Student: The surface this binder covers on its target, a bacterial nucleoside 2-deoxyribosyltransferase, is mostly helical, with aromatic side chains bordered by charged ones.

The target sequence: MESKLTIYLAGPLFTEAERIWNKRLGDELVTLIPNAEVFLPQVQAMKHMKAASVDFQSLVDDCIRSLERAHVIVVVRDGSDADSGTCWECGYGYAKRKRIIGVRTDFRGSEDEGLNAMLRRTCSKVIYHPSTREDPASLAREIAAHISDSEPG

The starting binder, an 83-residue minibinder: GEEEEEEEEEEKMYLYEEMKAAAEKLIADPNMSLDEKVDELARVFAELMEELEEAGSRRAKKFLGVLFGPFMFELVEAEEARN

Folding the sequences together gives this model.
Amino acid sequence: MESKLTIYLAGPLFTEAERIWNKRLGDELVTLIPNAEVFLPQVQAMKHMKAASVDFQSLVDDCIRSLERAHVIVVVRDGSDADSGTCWECGYGYAKRKRIIGVRTDFRGSEDEGLNAMLRRTCSKVIYHPSTREDPASLAREIAAHISDSEPG
Amino acid sequence: GEEEEEEEEEEKMYLYEEMKAAAEKLIADPNMSLDEKVDELARVFAELMEELEEAGSRRAKKFLGVLFGPFMFELVEAEEARN
């Protein structure tokens, strides 16, 4: 059996807490889904930021290649930022007919109606998982259930 | 200040016009598939992003990121209208 499920995990990555959370969620997904791989854009971003010569074209190219290989894009949409740092990933994935699962653990409502409409249009599912529990495994189980509920292509 | 706001608005207009021109050209091309059009628009985006990074234009990079989604939606909708 050689089929692999490639998951692109997009989400806020500007703070250490965000990056730790993204990694924990990715790890849980790999645990729950046989033959799954998770791509974390933050890993590539950190690698390029540490290089003596930063090549942002190469970083963007890496992310685009990973989006093209992905079967599923999971988009974490927490925060109150009026413009989403994930808008381009959603747009690209939508145009490439990728399956996009939105995830929101932030208990605050988003007032950015344009971004909310974009997510509704691009996501096949939006999972609302407000953090009344500190359990990424529970969220990962919901994502995995949605993924297994669907057929590729 | 006021000077910085004017420069920021000019930079945003430049980015909008570049993305719009690229999208319109791609939409109108009868010899490219949707996949080819998407790839080309992504290439234009990446080139603009690199320009902004070299210039240190953090706010402009954020604005460009927000523009990408809507223009990709236009590509998809134009292709659906052909069907």

Tutor: Its second and third helices lie against that surface. All structures and binding effects here are computed predictions, not laboratory measurements. Each mutant is built on the running best and compared with it.

Student: Binder Lys62 forms a salt bridge with target Asp81, while binder Glu80 has no steady partner. How would K62S+E80D shift binding?

Tutor: It would likely weaken, and no reliable pose emerges. Serine cannot keep the salt bridge, which may be the cost. The starting design stays.

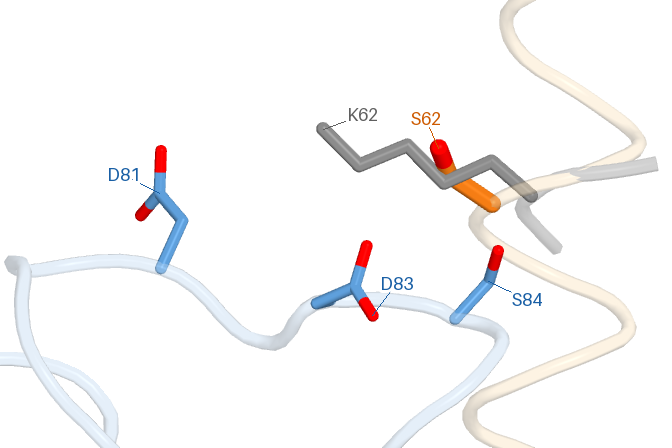
K62S near target Asp81, Asp83 and Ser84, with the old side chain gray, the new one orange and target residues blue. These views use one predicted model apiece and draw its polar contacts as dashes; some don't hold up in repeat predictions, and the text doesn't count them.

Student: Binder Asp39 sits near target Glu68, hydrogen-bonds to Tyr92 and pairs with Lys96. Binder Phe73 rests on target Tyr94, Met118 and Thr122. Is D39H+F73L bad news?

Tutor: Yes, predicted binding suffers, and the placement is uncertain. Losing the charge pair or reshaping the hydrophobic contact could each be responsible.

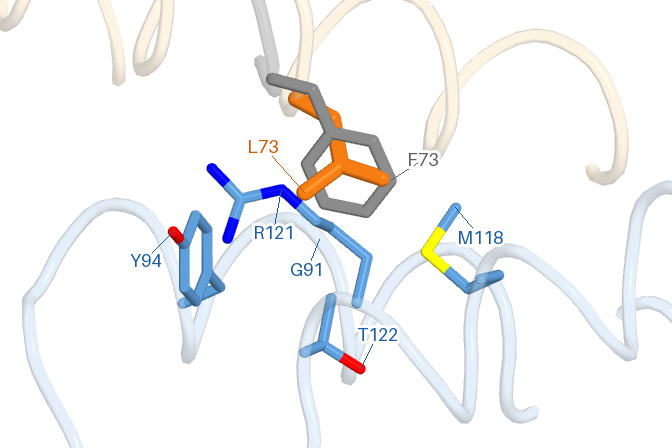
F73L beside target Tyr94, Met118 and Thr122.

Student: Binder Met72 lies against target Gly91, Tyr92 and Ala95. Evaluate M72Q.

Tutor: Predicted affinity decreases, with no dependable pose. A polar amide probably suits this nonpolar patch poorly.

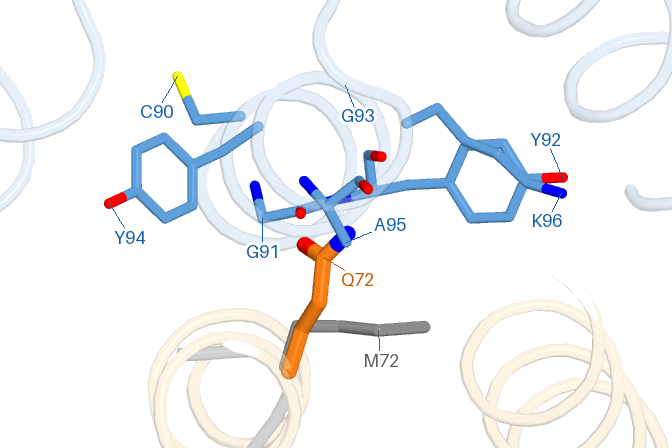
M72Q, laid onto the earlier design's pose, by target Gly91, Tyr92 and Ala95.

Student: Binder Glu50, near target Asp55, touches Phe56 and hydrogen-bonds to the backbone there and at Gln57. Binder Lys62 pairs with target Asp81, and binder Phe68 meets target Trp88 and Tyr92. Will E50M+K62H+F68Y engage more strongly?

Tutor: No, less strongly, by prediction, and the pose is unresolved. It gives up hydrogen-bonding and charged groups and adds a hydroxyl among the aromatics. Any of these could hurt.

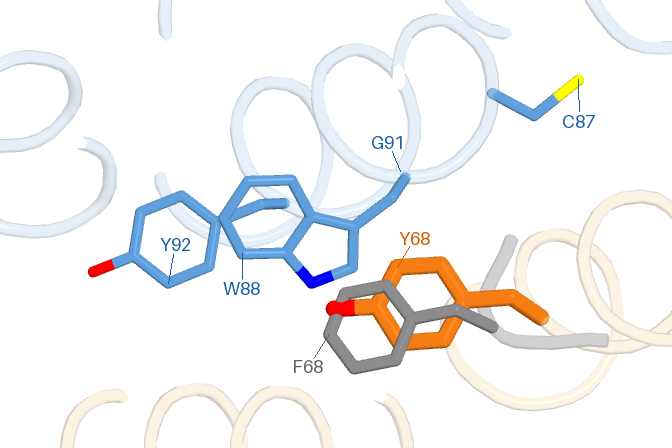
F68Y near target Trp88, Gly91 and Tyr92.

Student: Binder Gly69 only grazes target Cys87, Gly91 and Met118. Describe G69V.

Tutor: Improvement, as modelled. Val69 settles against target Cys87, and binder Phe68 trades target Tyr92 for Gly91. Valine probably fills a hydrophobic gap that glycine leaves open. This becomes the running best.

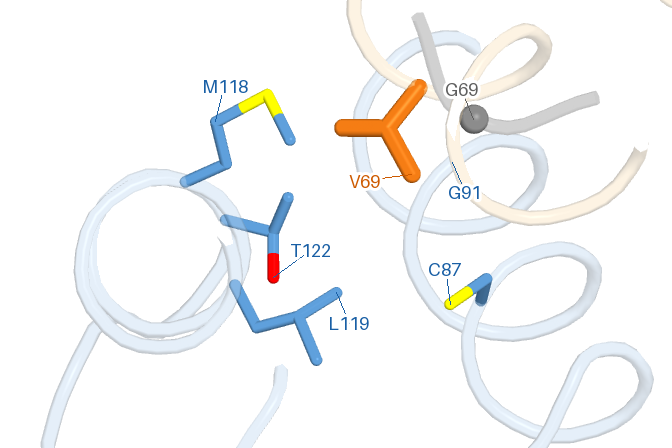
G69V among target Cys87, Gly91 and Met118.

Student: Binder Val76 contacts target Tyr94 and Ala95. What happens to affinity with V76T?

Tutor: Predicted affinity falls, and the model cannot place the binder confidently. Threonine has nearly valine's shape, so its hydroxyl is the likely problem in this nonpolar spot.

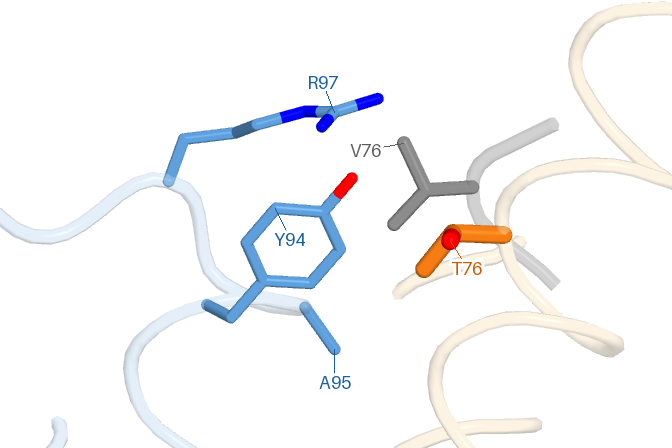
V76T beside target Tyr94, Ala95 and Arg97.

Student: Binder Phe73 now touches target Tyr94, Met118, Arg121 and Thr122, and binder Glu77 pairs with that arginine. How would F73L+E77Q shift binding?

Tutor: It would likely weaken sharply, leaving no reliable pose. Neutral glutamine cannot form the salt bridge, which may compound a poor leucine fit, though neither is tested alone.

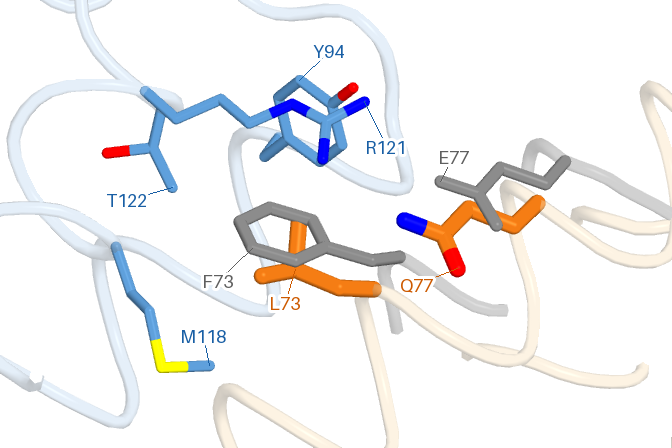
F73L+E77Q near target Tyr94, Met118, Arg121 and Thr122.

Student: Binder Ala46 touches target Val60. Is A46V bad news?

Tutor: No, the predicted news is neutral. Val46 meets the same target valine, so the extra bulk apparently finds nothing new. The running best stays.

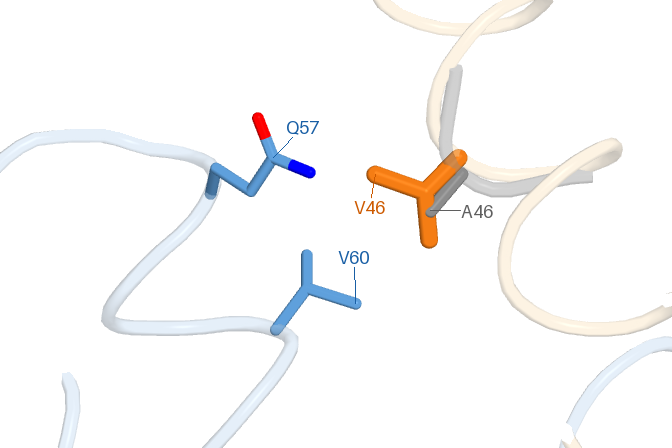
A46V next to target Gln57 and Val60.

Student: Binder Lys61 brushes target Ser84, and binder Met72 lies on target Gly91 and Ala95. Evaluate K61V+M72L.

Tutor: Predicted affinity decreases greatly, and the pose is uncertain. Branched leucine may crowd the target helix where flexible methionine adapts, or valine may unsettle the binder's own helix.

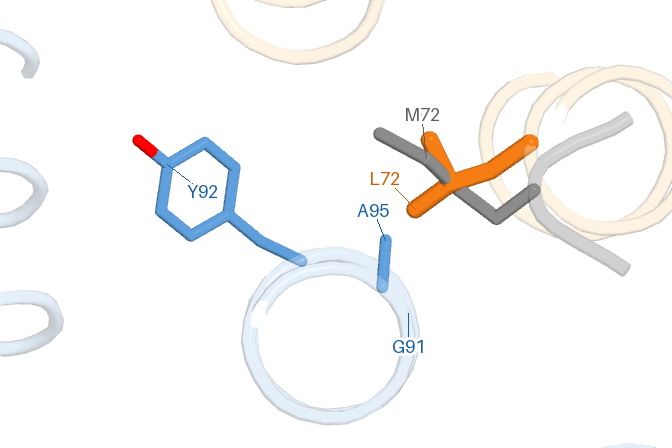
M72L facing target Gly91, Tyr92 and Ala95.

Student: From that same methionine, and with binder Glu80 now paired with target Arg97, will M72A+E80D engage more strongly?

Tutor: Yes, more strongly, the model predicts. Ala72 touches only target Gly91, and Asp80 keeps the salt bridge. Binder Phe68 regains target Tyr92, and binder Val69 reaches target Met118. A small side chain may let the helices sit closer, though E80D could contribute. Both are carried forward.

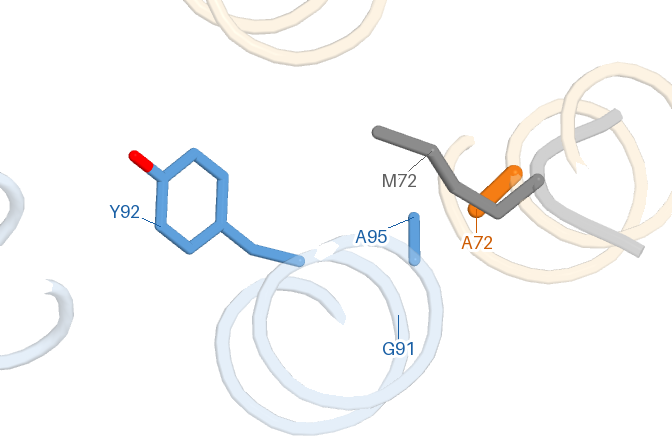
M72A facing target Gly91, Tyr92 and Ala95.

Student: Binder Val38 rests against target Tyr92, Ala95 and Lys96, while binder Glu47 skims target Gln57. A verdict on V38I+E47M?

Tutor: Decline, in the prediction. Ile38 keeps the same partners and Met47 finds no steady one. Crowding is possible, but the contacts do not explain the result.

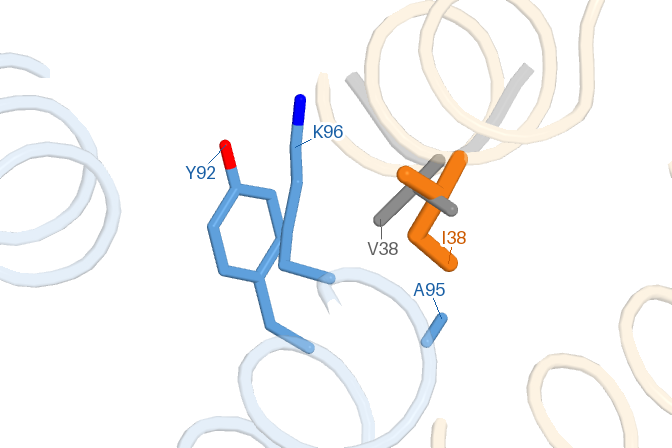
V38I near target Tyr92, Ala95 and Lys96.

Student: Binder Glu50 and Glu53 touch target Phe56, with Glu50 also bonding to its backbone. Binder Val76 sits on target Tyr94 and Ala95. What happens with E50L+E53D+V76W?

Tutor: Predicted affinity falls steeply, with no trustworthy pose. Leucine cannot make that hydrogen bond, aspartate has less reach, and tryptophan may be too large for valine's place.

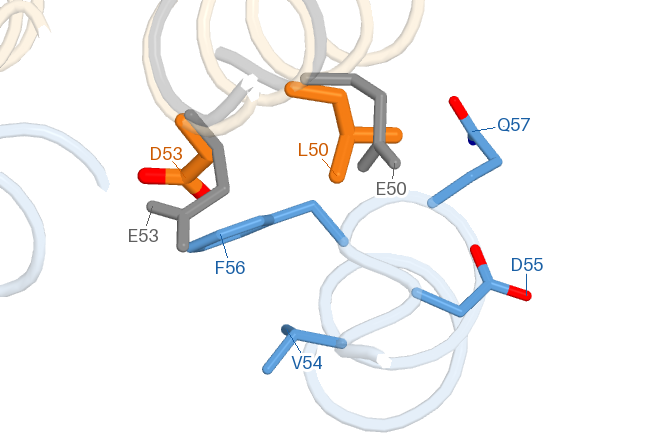
E50L+E53D, laid onto the earlier design's pose, near target Asp55, Phe56 and Gln57.

Student: Binder Lys61 hardly reaches target Ser84. How would K61Q shift binding?

Tutor: It would probably not shift. Gln61 is just as peripheral, suggesting the charge matters little here. The running best keeps lysine.

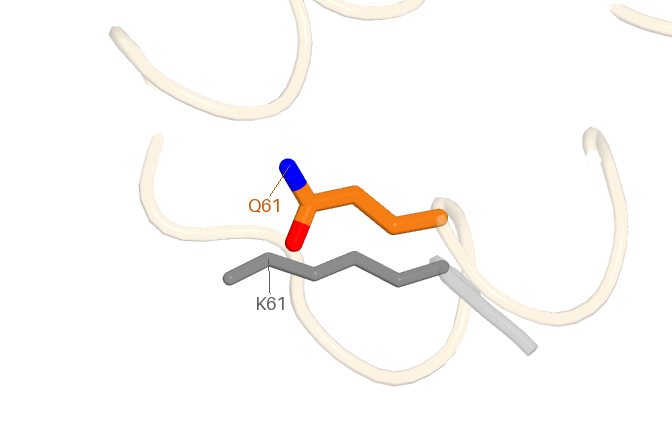
K61Q, with no target residue close enough to be drawn.

Student: Binder Val38 still contacts target Tyr92, Ala95 and Lys96, and binder Ala42 touches that tyrosine too. Is V38A+A42S bad news?

Tutor: No, good news: predicted binding rises. Ala38 keeps only target Tyr92, while Ser42 nestles against target Trp88 and Tyr92 and hydrogen-bonds to the tryptophan. That bond, less bulk at binder position 38, or both may help. This is the new running best.

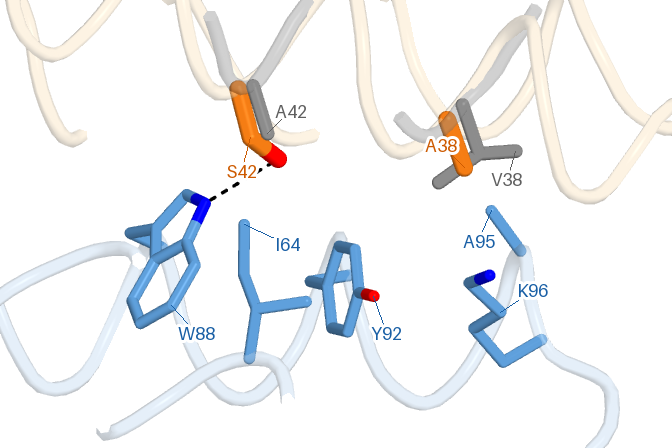
V38A+A42S by target Trp88, Tyr92, Ala95 and Lys96.

Student: Binder Ala46 now touches target Phe56 and Val60, and binder Ala72 touches target Gly91. Evaluate A46G+A72P.

Tutor: Predicted affinity decreases greatly, and no clear pose remains. Glycine loosens helices and proline breaks their backbone hydrogen bonding, so both contacting helices may be disturbed.

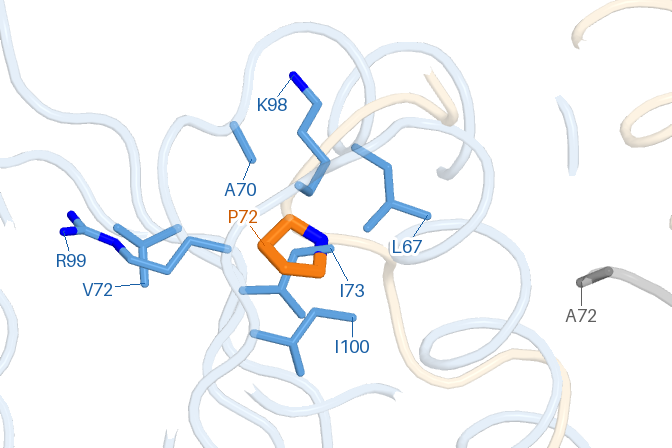
A72P, laid onto the earlier design's pose, with target Leu67, Ala70, Val72 and Ile73 among the residues drawn.

Student: Binder Ala38 and Ser42 share target Tyr92, and the serine bonds to target Trp88. Will A38V+S42V engage more strongly?

Tutor: No, far less strongly, by prediction. Val38 regains target Ala95 and Lys96, and Val42 adds target Ile64 but cannot hydrogen-bond to Trp88. Binder Asp39 loses its bond to target Tyr92, and binder Ala46 lifts away. The added bulk may push the helix out of place.

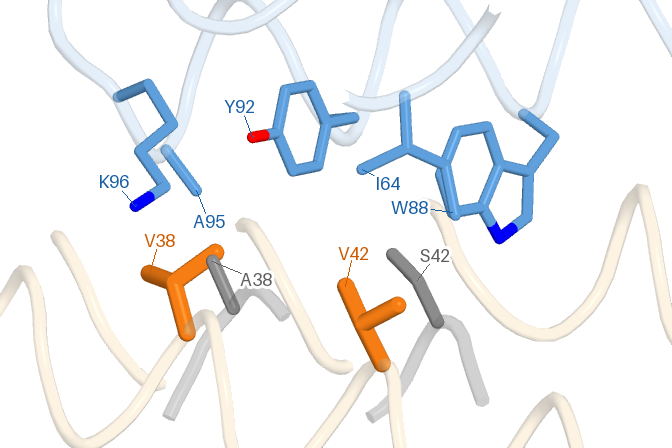
A38V+S42V among target Ile64, Trp88, Tyr92, Ala95 and Lys96.

Student: Binder Leu34 grazes target Ala95 and Arg97. Binder Ala46 meets target Phe56 and Val60, and binder Phe73 meets target Tyr94, Met118, Arg121 and Thr122. A verdict on L34A+A46M+F73W?

Tutor: Decline, and a large predicted one. Ala34 has no steady contact, Met46 trades target Phe56 for Trp88, and Trp73 loses target Thr122. Binder Met49 and Glu50 also stop resting on target Phe56. Tryptophan may be oversized, but the causes cannot be separated.

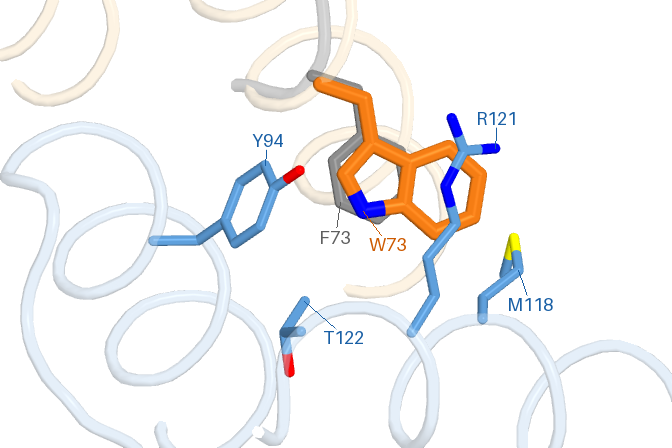
F73W beside target Tyr94, Met118, Arg121 and Thr122.

Student: Binder Ala46 and Phe73 keep those partners, and binder Pro70 touches target Met118. What happens with A46F+P70K+F73I?

Tutor: Predicted affinity rises. Phe46 spans target Phe56, Val60 and Trp88, Lys70 stays on target Met118, and Ile73 meets target Tyr94, Arg121 and Thr122. The new ring plausibly bridges the hydrophobic patch, and removing proline may steady the helix. No substitution earns the credit alone, and all three are carried forward.

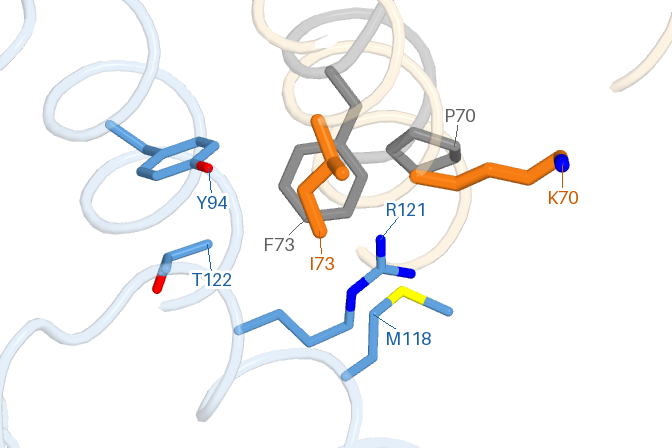
P70K+F73I near target Tyr94, Met118, Arg121 and Thr122.

Student: Binder Leu64 has no steady target contact, and binder Val66 touches target Leu115. How would L64A+V66K shift binding?

Tutor: It would probably strengthen. Ala64 stays off the interface, while Lys66 lies along target Leu115 and Met118 and forms a salt bridge with Asp112. Lysine's nonpolar stem and charged tip seem to suit that mixed surface, though L64A may contribute. Both are kept.

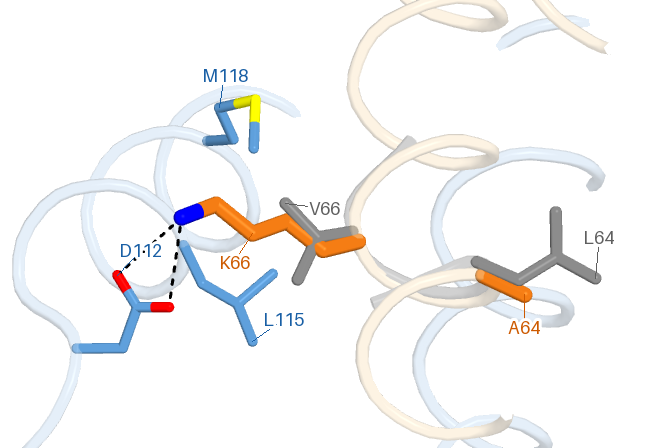
L64A+V66K with target Asp112, Leu115 and Met118.

Student: Which design is best overall?

Tutor: That last mutant, which has a confidently modelled interface and is predicted to bind far better than the start.

Its sequence: GEEEEEEEEEEKMYLYEEMKAAAEKLIADPNMSLDEKADELSRVFFELMEELEEAGSRRAKKFAGKLFVKFAIELVEAEDARN

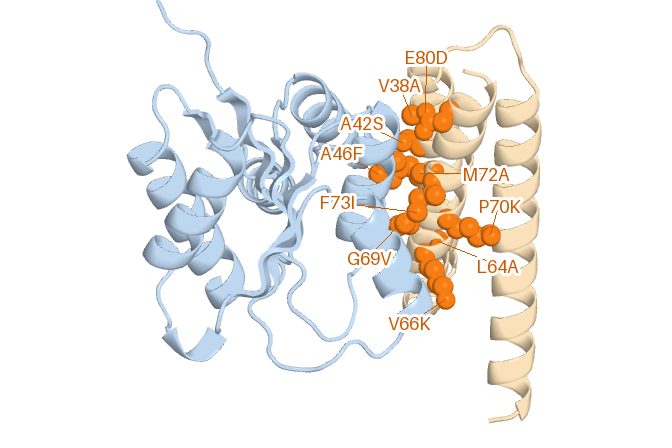
The final complex, with the target pale blue, the binder pale orange and side chains that differ from the start as orange spheres.

Student: So what does this target want from a binder?

Tutor: The predictions favor a close fit along the target helix running from Cys87 to Ala95. Binder Phe45 and Phe68 cover target Trp88, and binder Phe46 extends that packing to target Phe56 and Val60. Small side chains suit binder positions 38 and 72, and serine at 42 supplies a hydrogen bond. Compact, branched hydrophobic residues suit binder positions 69, 73 and 76.

Around this core, they favor complementary charges: binder Asp39, Lys66, Glu77 and Asp80 opposite target Lys96, Asp112, Arg121 and Arg97, respectively.

They disfavor polar side chains at binder positions 72 and 76. Less certainly, since those substitutions come in groups, they argue against bulk at 38 and 42, leucine or tryptophan at 73, new glycines or prolines within the contacting helices, and giving up the salt bridges.